Interviewer: How does a helical minibinder grip a surface where hydrophobic side chains lie among charged residues and exposed loop backbone? That is the problem at this site on the twitching motility protein PilT from Magnetobacterium.

The target sequence is MNKYLLDTNILGYIEMRDAPNHKNIEKRLAGLNDEDEIYVSILAIYEMYYGASRCTPENRSKMLSMIESIKKRFIILPLQEEGAEVYGRLKTIYEEKIGISKKEITKHNIDFILAASAITAKAILVSNDALFENIQRIYPKLKLENWVKVIGSFAK

The starting binder is MEEKLKKLLKELMKLFEKNLSKLESMMDKGASAKEVRKFISKARKEFIKFVKEKSGGNEEIFDGLADEAAKYAFMLKMIMLPYIRENQ

Backbone model:
């Protein structure tokens, strides 16, 4: 049994049938073992409610319905205290190995929290963001999959 | 070739409709989360078997059937997920 933690962008591809990478995500989800668990971070929920608050009343209603659908389908993963130590360690190692400035790395705080959450939960982070490939390179305990790229097909 | 694929896609759609009806019946009768998971697993394998057997080694037919079968398996899974969460 595997645990998967979905990045916010992956959720968009799932919910928007016409989204550019929907078909690849569709195929991967269809092919998962039925005992596998699919998580959505509480961080993604926060971001979606912010998006909804910025919408016209018409679009807000549609966005809120989508958020409720996501909450019903997927397990919402809260932030765990244990992830805080991992978060600090990830950022420090990243600064040392990559040489990024403090100002620049701060722009990615949410992403580092997400990575730490995946590591702590022993979940596979699902994202197409290159930042996570860099994190995995310097911290191999991060398990990462990119469902936007070509993956093993549904029936193969 | 195009006519053969269209015929097979109709057969695959009927297989989906049969599985969807059965899933809906199971849920209406209060089937357990375990029973529904097992059914979805069986349906997924049935779609895979259909694609492999009906394509007959033809890559274009395989690709067409596989795309549609993945869509159907995805749809059944998306219906299952909220049900099993509510009926653990």

Designer: It has to cover the greasy parts while leaving polar groups with partners. Every structure here, and every gain, loss or lack of change, is a computational estimate rather than a measurement.

Interviewer: Take the binder mutations D63E/K77Y, in helix 3. Asp63 has no lasting contact, while Lys77 hydrogen-bonds to the backbone of target Leu29 and Leu32.

Designer: The variant ranks far lower than the start, which remains the current lead. No reliable binding mode emerges, so I can only suspect that tyrosine replaces lysine's flexible hydrogen-bond donor poorly.

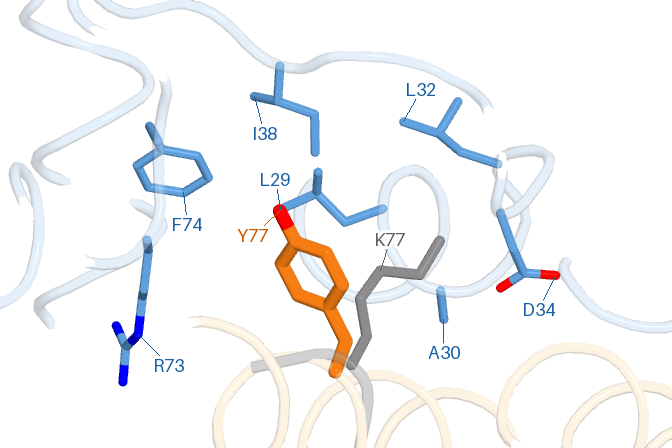
K77Y overlaid on the earlier pose near target Leu29 and Leu32, with the old side chain gray, the new orange and target residues blue. Only one of the repeated predictions is pictured each time, with dashes for its possible hydrogen bonds; the text counts only contacts that most of the models share.

Interviewer: What about I48V/F74V? Ile48, in helix 2, touches target Phe154 and Ala155; binder Phe74, in helix 3, meets target His22, Glu26 and Leu29.

Designer: It is predicted to be strongly deleterious, and its placement is uncertain. Shrinking both side chains may leave gaps.

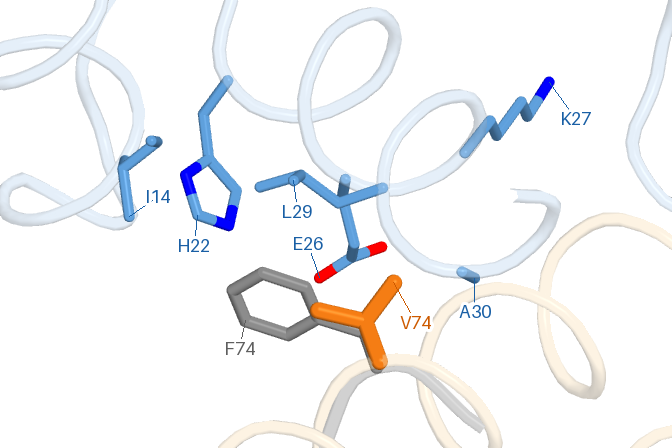
F74V overlaid on the earlier pose near target His22, Glu26 and Leu29.

Interviewer: And A66N/L81F, in helix 3? Ala66 grazes target Phe154, and Leu81 rests against target Arg73.

Designer: This ranks far higher and becomes the current lead. Asn66 hydrogen-bonds to the backbone of target Ala155, while Phe81 reaches target Leu29, Ile38, Arg73 and Phe74. The polar bond, the fuller hydrophobic packing or both could outweigh binder Arg44 losing its salt bridge to target Asp34.

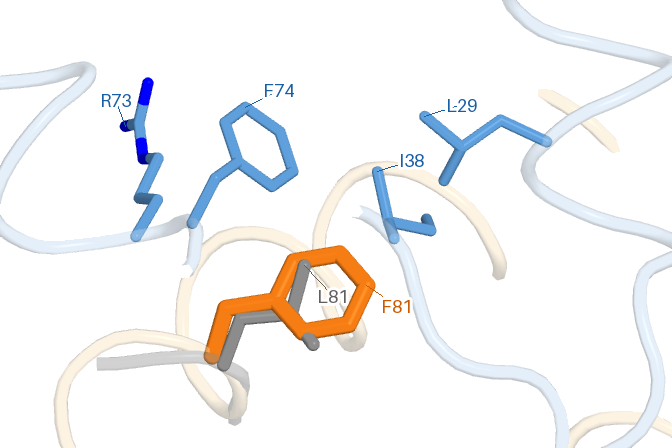
L81F among target Leu29, Ile38, Arg73 and Phe74.

Interviewer: R44H/I48W changes helix 2. Arg44 bonds to the backbone of target Leu32, and Ile48 still touches target Phe154 and Ala155.

Designer: It ranks far lower. His44 bonds to target Ala30 instead, and Trp48 only brushes target Phe154. Binder Val51 also loses target Ala155, suggesting a disturbed fit.

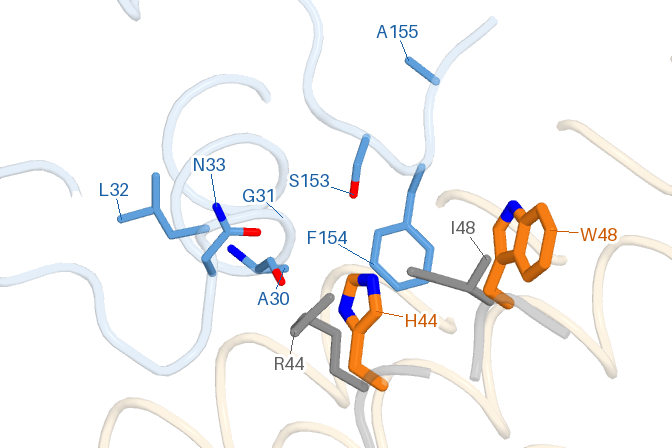
R44H/I48W near target Ala30, Leu32 and Phe154.

Interviewer: How does F62Y/N66Y fare? Phe62, in helix 3, lies against target Ala155 and Lys156, near Asn66's backbone bond.

Designer: The prediction is strongly deleterious. Tyr66 bonds to the backbone of target Phe154 and Ala155, but Tyr62 hardly makes contact, and binder Val51 loses target Ala155. New bonds apparently cannot offset the lost packing.

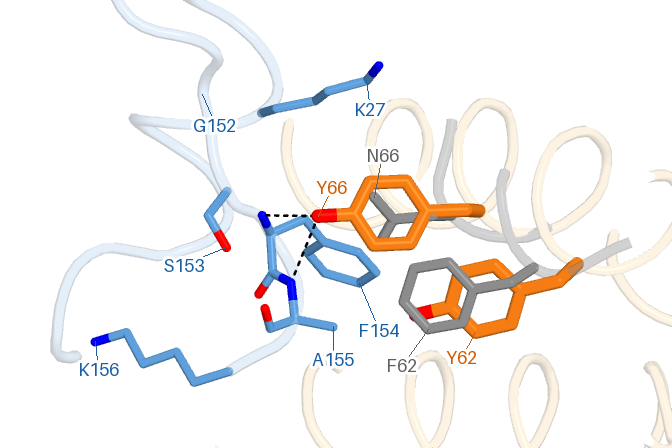
F62Y/N66Y near target Phe154, Ala155 and Lys156.

Interviewer: Consider K77Q/R85F. Both helix 3 residues bond to target backbone: Lys77 at Leu29, Ala30 and Leu32, and Arg85 at Lys71 and Phe74.

Designer: It falls far lower in rank, without a dependable placement. Glutamine lacks the charge and phenylalanine's ring cannot donate those bonds, so either anchor may fail.

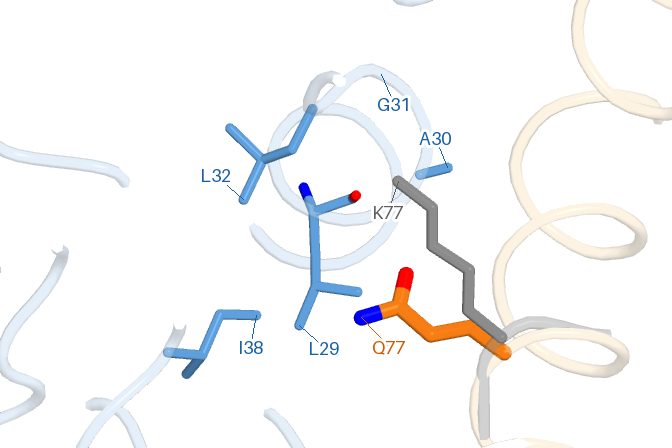
K77Q overlaid on the earlier pose near target Leu29, Ala30 and Leu32.

Interviewer: What of F62L/A73V? Phe62 touches target Ala155 and Lys156, and Ala73, along the same helix, touches target Phe154.

Designer: The pair is predicted to be beneficial and is carried forward. Val73 adds contact with target Ala30. Leu62 keeps target Lys156, which now forms a salt bridge with binder Asp63. Valine may fill a small gap, while leucine may make room for that pairing.

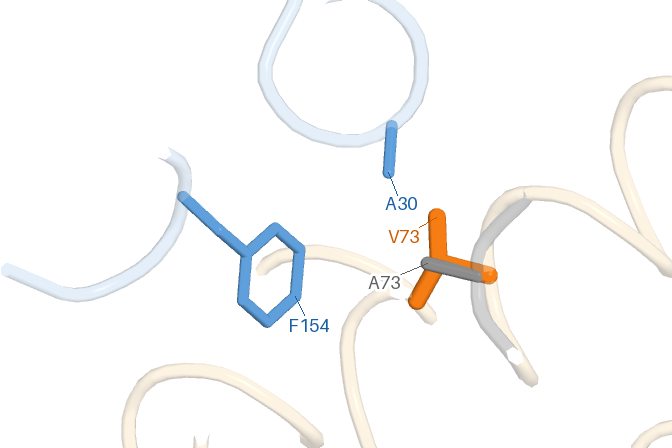
A73V beside target Ala30 and Phe154.

Interviewer: In R37H/F81T, Arg37 on helix 2 starts out skimming target Asp34, while Phe81 covers the patch around target Leu29 and Ile38.

Designer: This ranks far lower. His37 gains a backbone bond to target Asp34, but Thr81 retains only target Arg73. Uncovering the hydrophobic patch is the likelier cost.

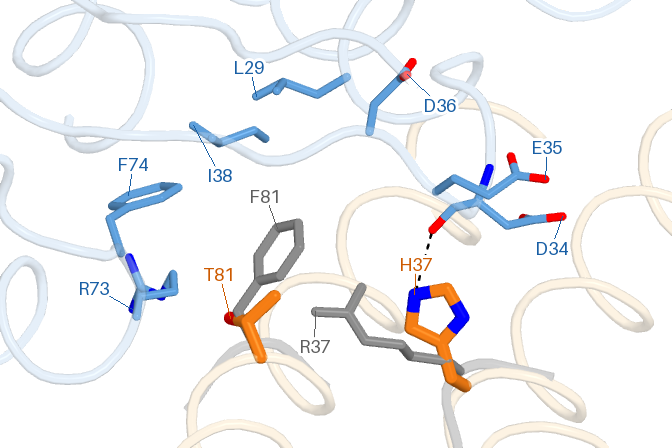
R37H/F81T near target Leu29, Asp34, Ile38 and Arg73.

Interviewer: And V73M/R85S? Val73 meets target Ala30 and Phe154; Arg85 adds packing along target Arg73, Phe74 and Ile75 to its backbone bonds.

Designer: A large deleterious effect is predicted. Met73 keeps the same partners, whereas Ser85 only bonds to the backbone of target Lys72. Serine is probably too short to replace arginine.

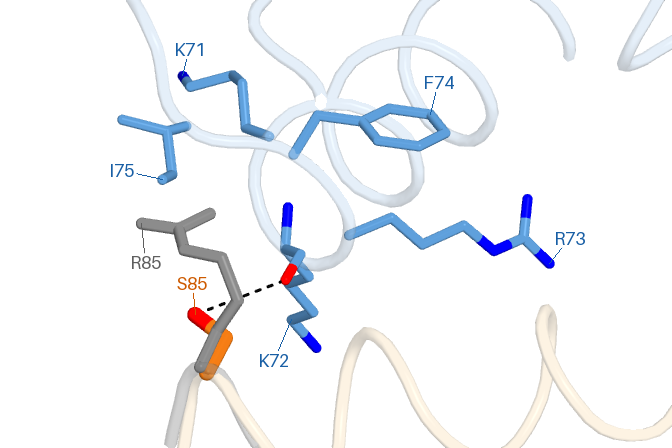
R85S beside target Lys71 through Ile75.

Interviewer: How about R44K/N66L? Arg44 now engages target Gly31, Leu32 and Asp34, and Asn66 bonds to the backbone of target Ser153 and Ala155.

Designer: It ranks far lower. Lys44 bonds to target Gly31 but misses Leu32 and Asp34. Leu66 has no polar group for those backbone bonds, and neighbouring packing loosens. Either mutation could be responsible.

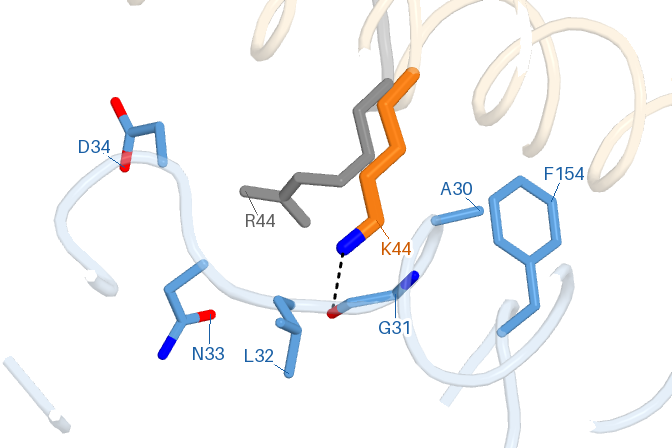
R44K near target Gly31, Leu32 and Asp34.

Interviewer: R44M/L62F replaces that same arginine and restores phenylalanine where Leu62 touches target Lys156.

Designer: This is also predicted to be strongly deleterious. Met44 rests on target Gly31 and Phe154 without polar bonds. Phe62 shifts to target Ala155, and binder Asp63 loses its salt bridge. Both polar losses plausibly matter.

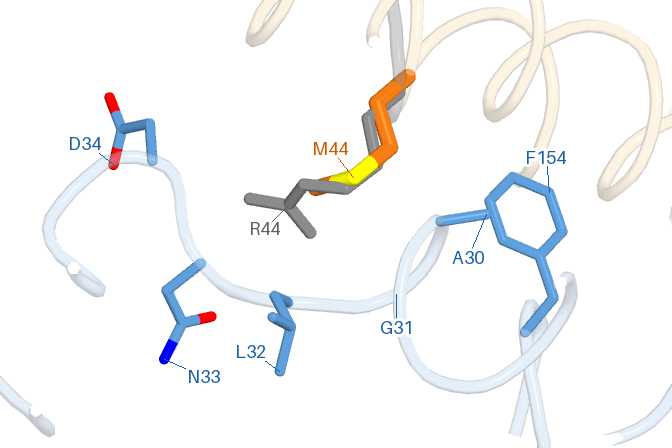
R44M near target Gly31, Asp34 and Phe154.

Interviewer: What happens with S41G/M75E? Ser41, in helix 2, hydrogen-bonds to target Asp34; Met75, in helix 3, has no consistent partner.

Designer: It ranks higher and becomes the current lead. Glu75 forms a salt bridge with target Arg17. Gly41 scarcely reaches target Asp34, but binder Arg37 regains a backbone bond there. The new charge pair may explain the gain, though no variant isolates it.

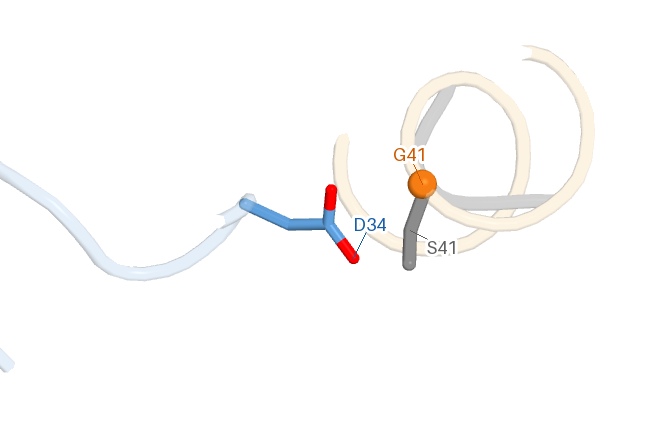
S41G beside target Asp34.

Interviewer: Take V73Y/K77Y. Val73 sits against target Ala30 and Phe154, and Lys77 holds the backbone of target Leu29, Ala30 and Leu32.

Designer: That ranks far lower. Tyr73 keeps valine's partners, but Tyr77 moves to target Asp34, Asp36 and Ile38, and binder Arg44 loses its polar bonds. The rings may crowd the end of the target helix.

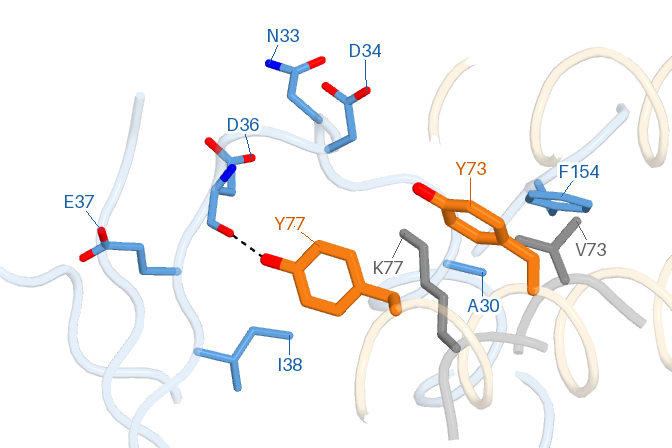
V73Y/K77Y near target Ala30, Asp36, Ile38 and Phe154.

Interviewer: And D67K/R85L? Asp67, in helix 3, forms a salt bridge with target Lys27, while Arg85 holds the backbone of target Lys71 and Phe74.

Designer: It is predicted to be highly deleterious, with no trustworthy docking. Charge repulsion and lost hydrogen bonds are both plausible causes.

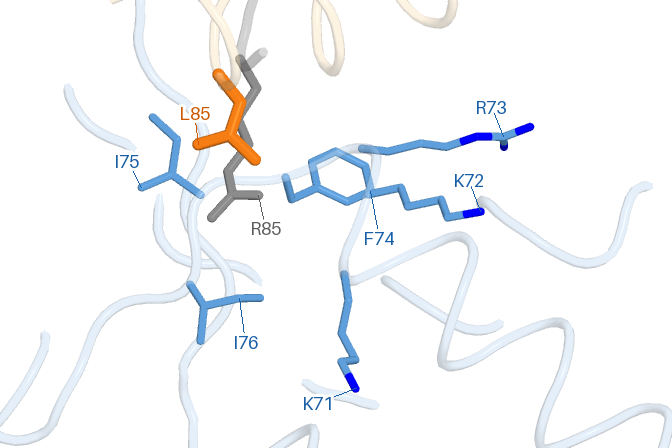
R85L overlaid on the earlier pose near target Lys71 through Ile76.

Interviewer: What about I48N/D67E? Ile48 touches target Phe154 and Ala155, and Asp67 pairs with target Lys27.

Designer: It ranks lower. Asn48 keeps those neighbours, Glu67 switches to target Lys23, and binder Leu62 and Asp63 lose target Lys156. A polar amide may suit the greasy patch poorly, or the longer acid may shift the fit.

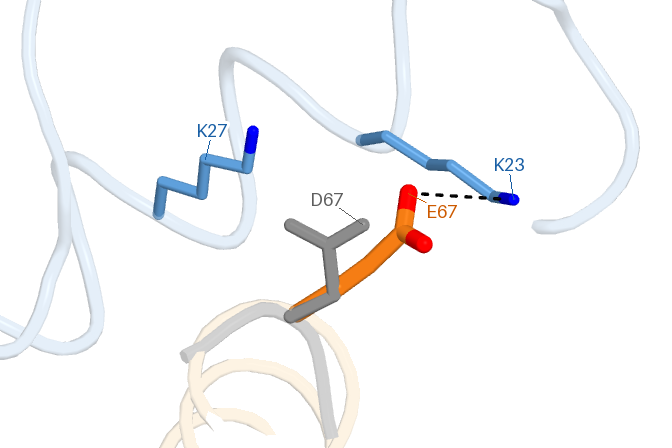
D67E near target Lys23 and Lys27.

Interviewer: And F47Y/A70I? Phe47, in helix 2, touches target Phe154; Ala70, in helix 3, touches target Lys27 and Phe154.

Designer: The prediction is deleterious. Tyr47 keeps its partner and Ile70 adds target Glu26, but binder Asp67 loses target Lys27, and binder Asn66 loses its bond to target Ser153. Added bulk may displace these polar contacts.

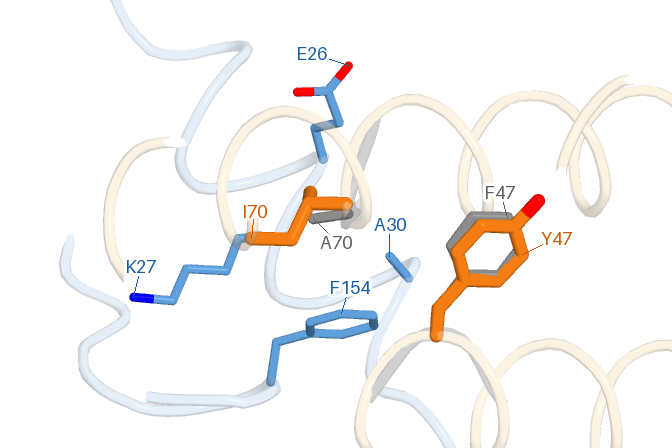
F47Y/A70I near target Glu26, Lys27 and Phe154.

Interviewer: Which design ranks highest overall?

Designer: The one carrying S41G/F62L/A66N/A73V/M75E/L81F. It ranks far higher than the start, with a confidently predicted interface.

Its sequence is MEEKLKKLLKELMKLFEKNLSKLESMMDKGASAKEVRKFIGKARKEFIKFVKEKSGGNEEILDGLNDEAAKYVFELKMIMFPYIRENQ

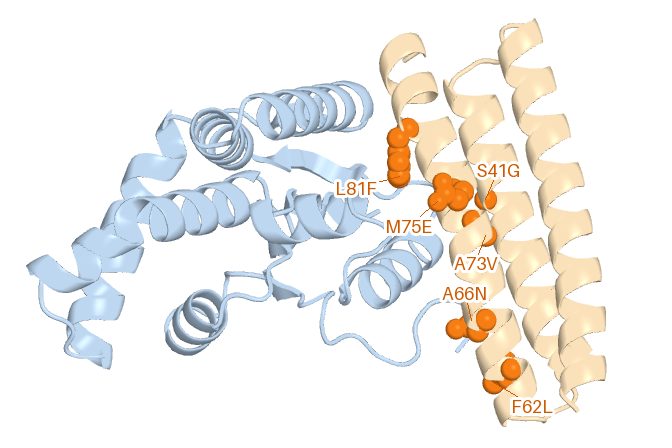
The final complex, with the target pale blue, the binder pale orange and side chains that differ from the start as orange spheres.

Interviewer: What does this target want from a binder?

Designer: The predictions favor hydrophobic packing bordered by hydrogen bonds to backbone. Binder Phe47, Ile48 and the compact Ala70 and Val73 surround target Phe154, while the rings of binder Phe74 and Phe81 cover the region around target Leu29. Backbone bonds come from the binder's long cationic Arg44, Lys77 and Arg85 and the short amide of Asn66. Binder Asp63, Asp67 and Glu75 pair with target Lys156, Lys27 and Arg17, respectively.

They disfavor shrinking those rings, replacing those donors, adding bulk at binder positions 48, 70 and 73, and lengthening or reversing the acid at 67. Because the mutations come in pairs, each single-position preference remains an inference.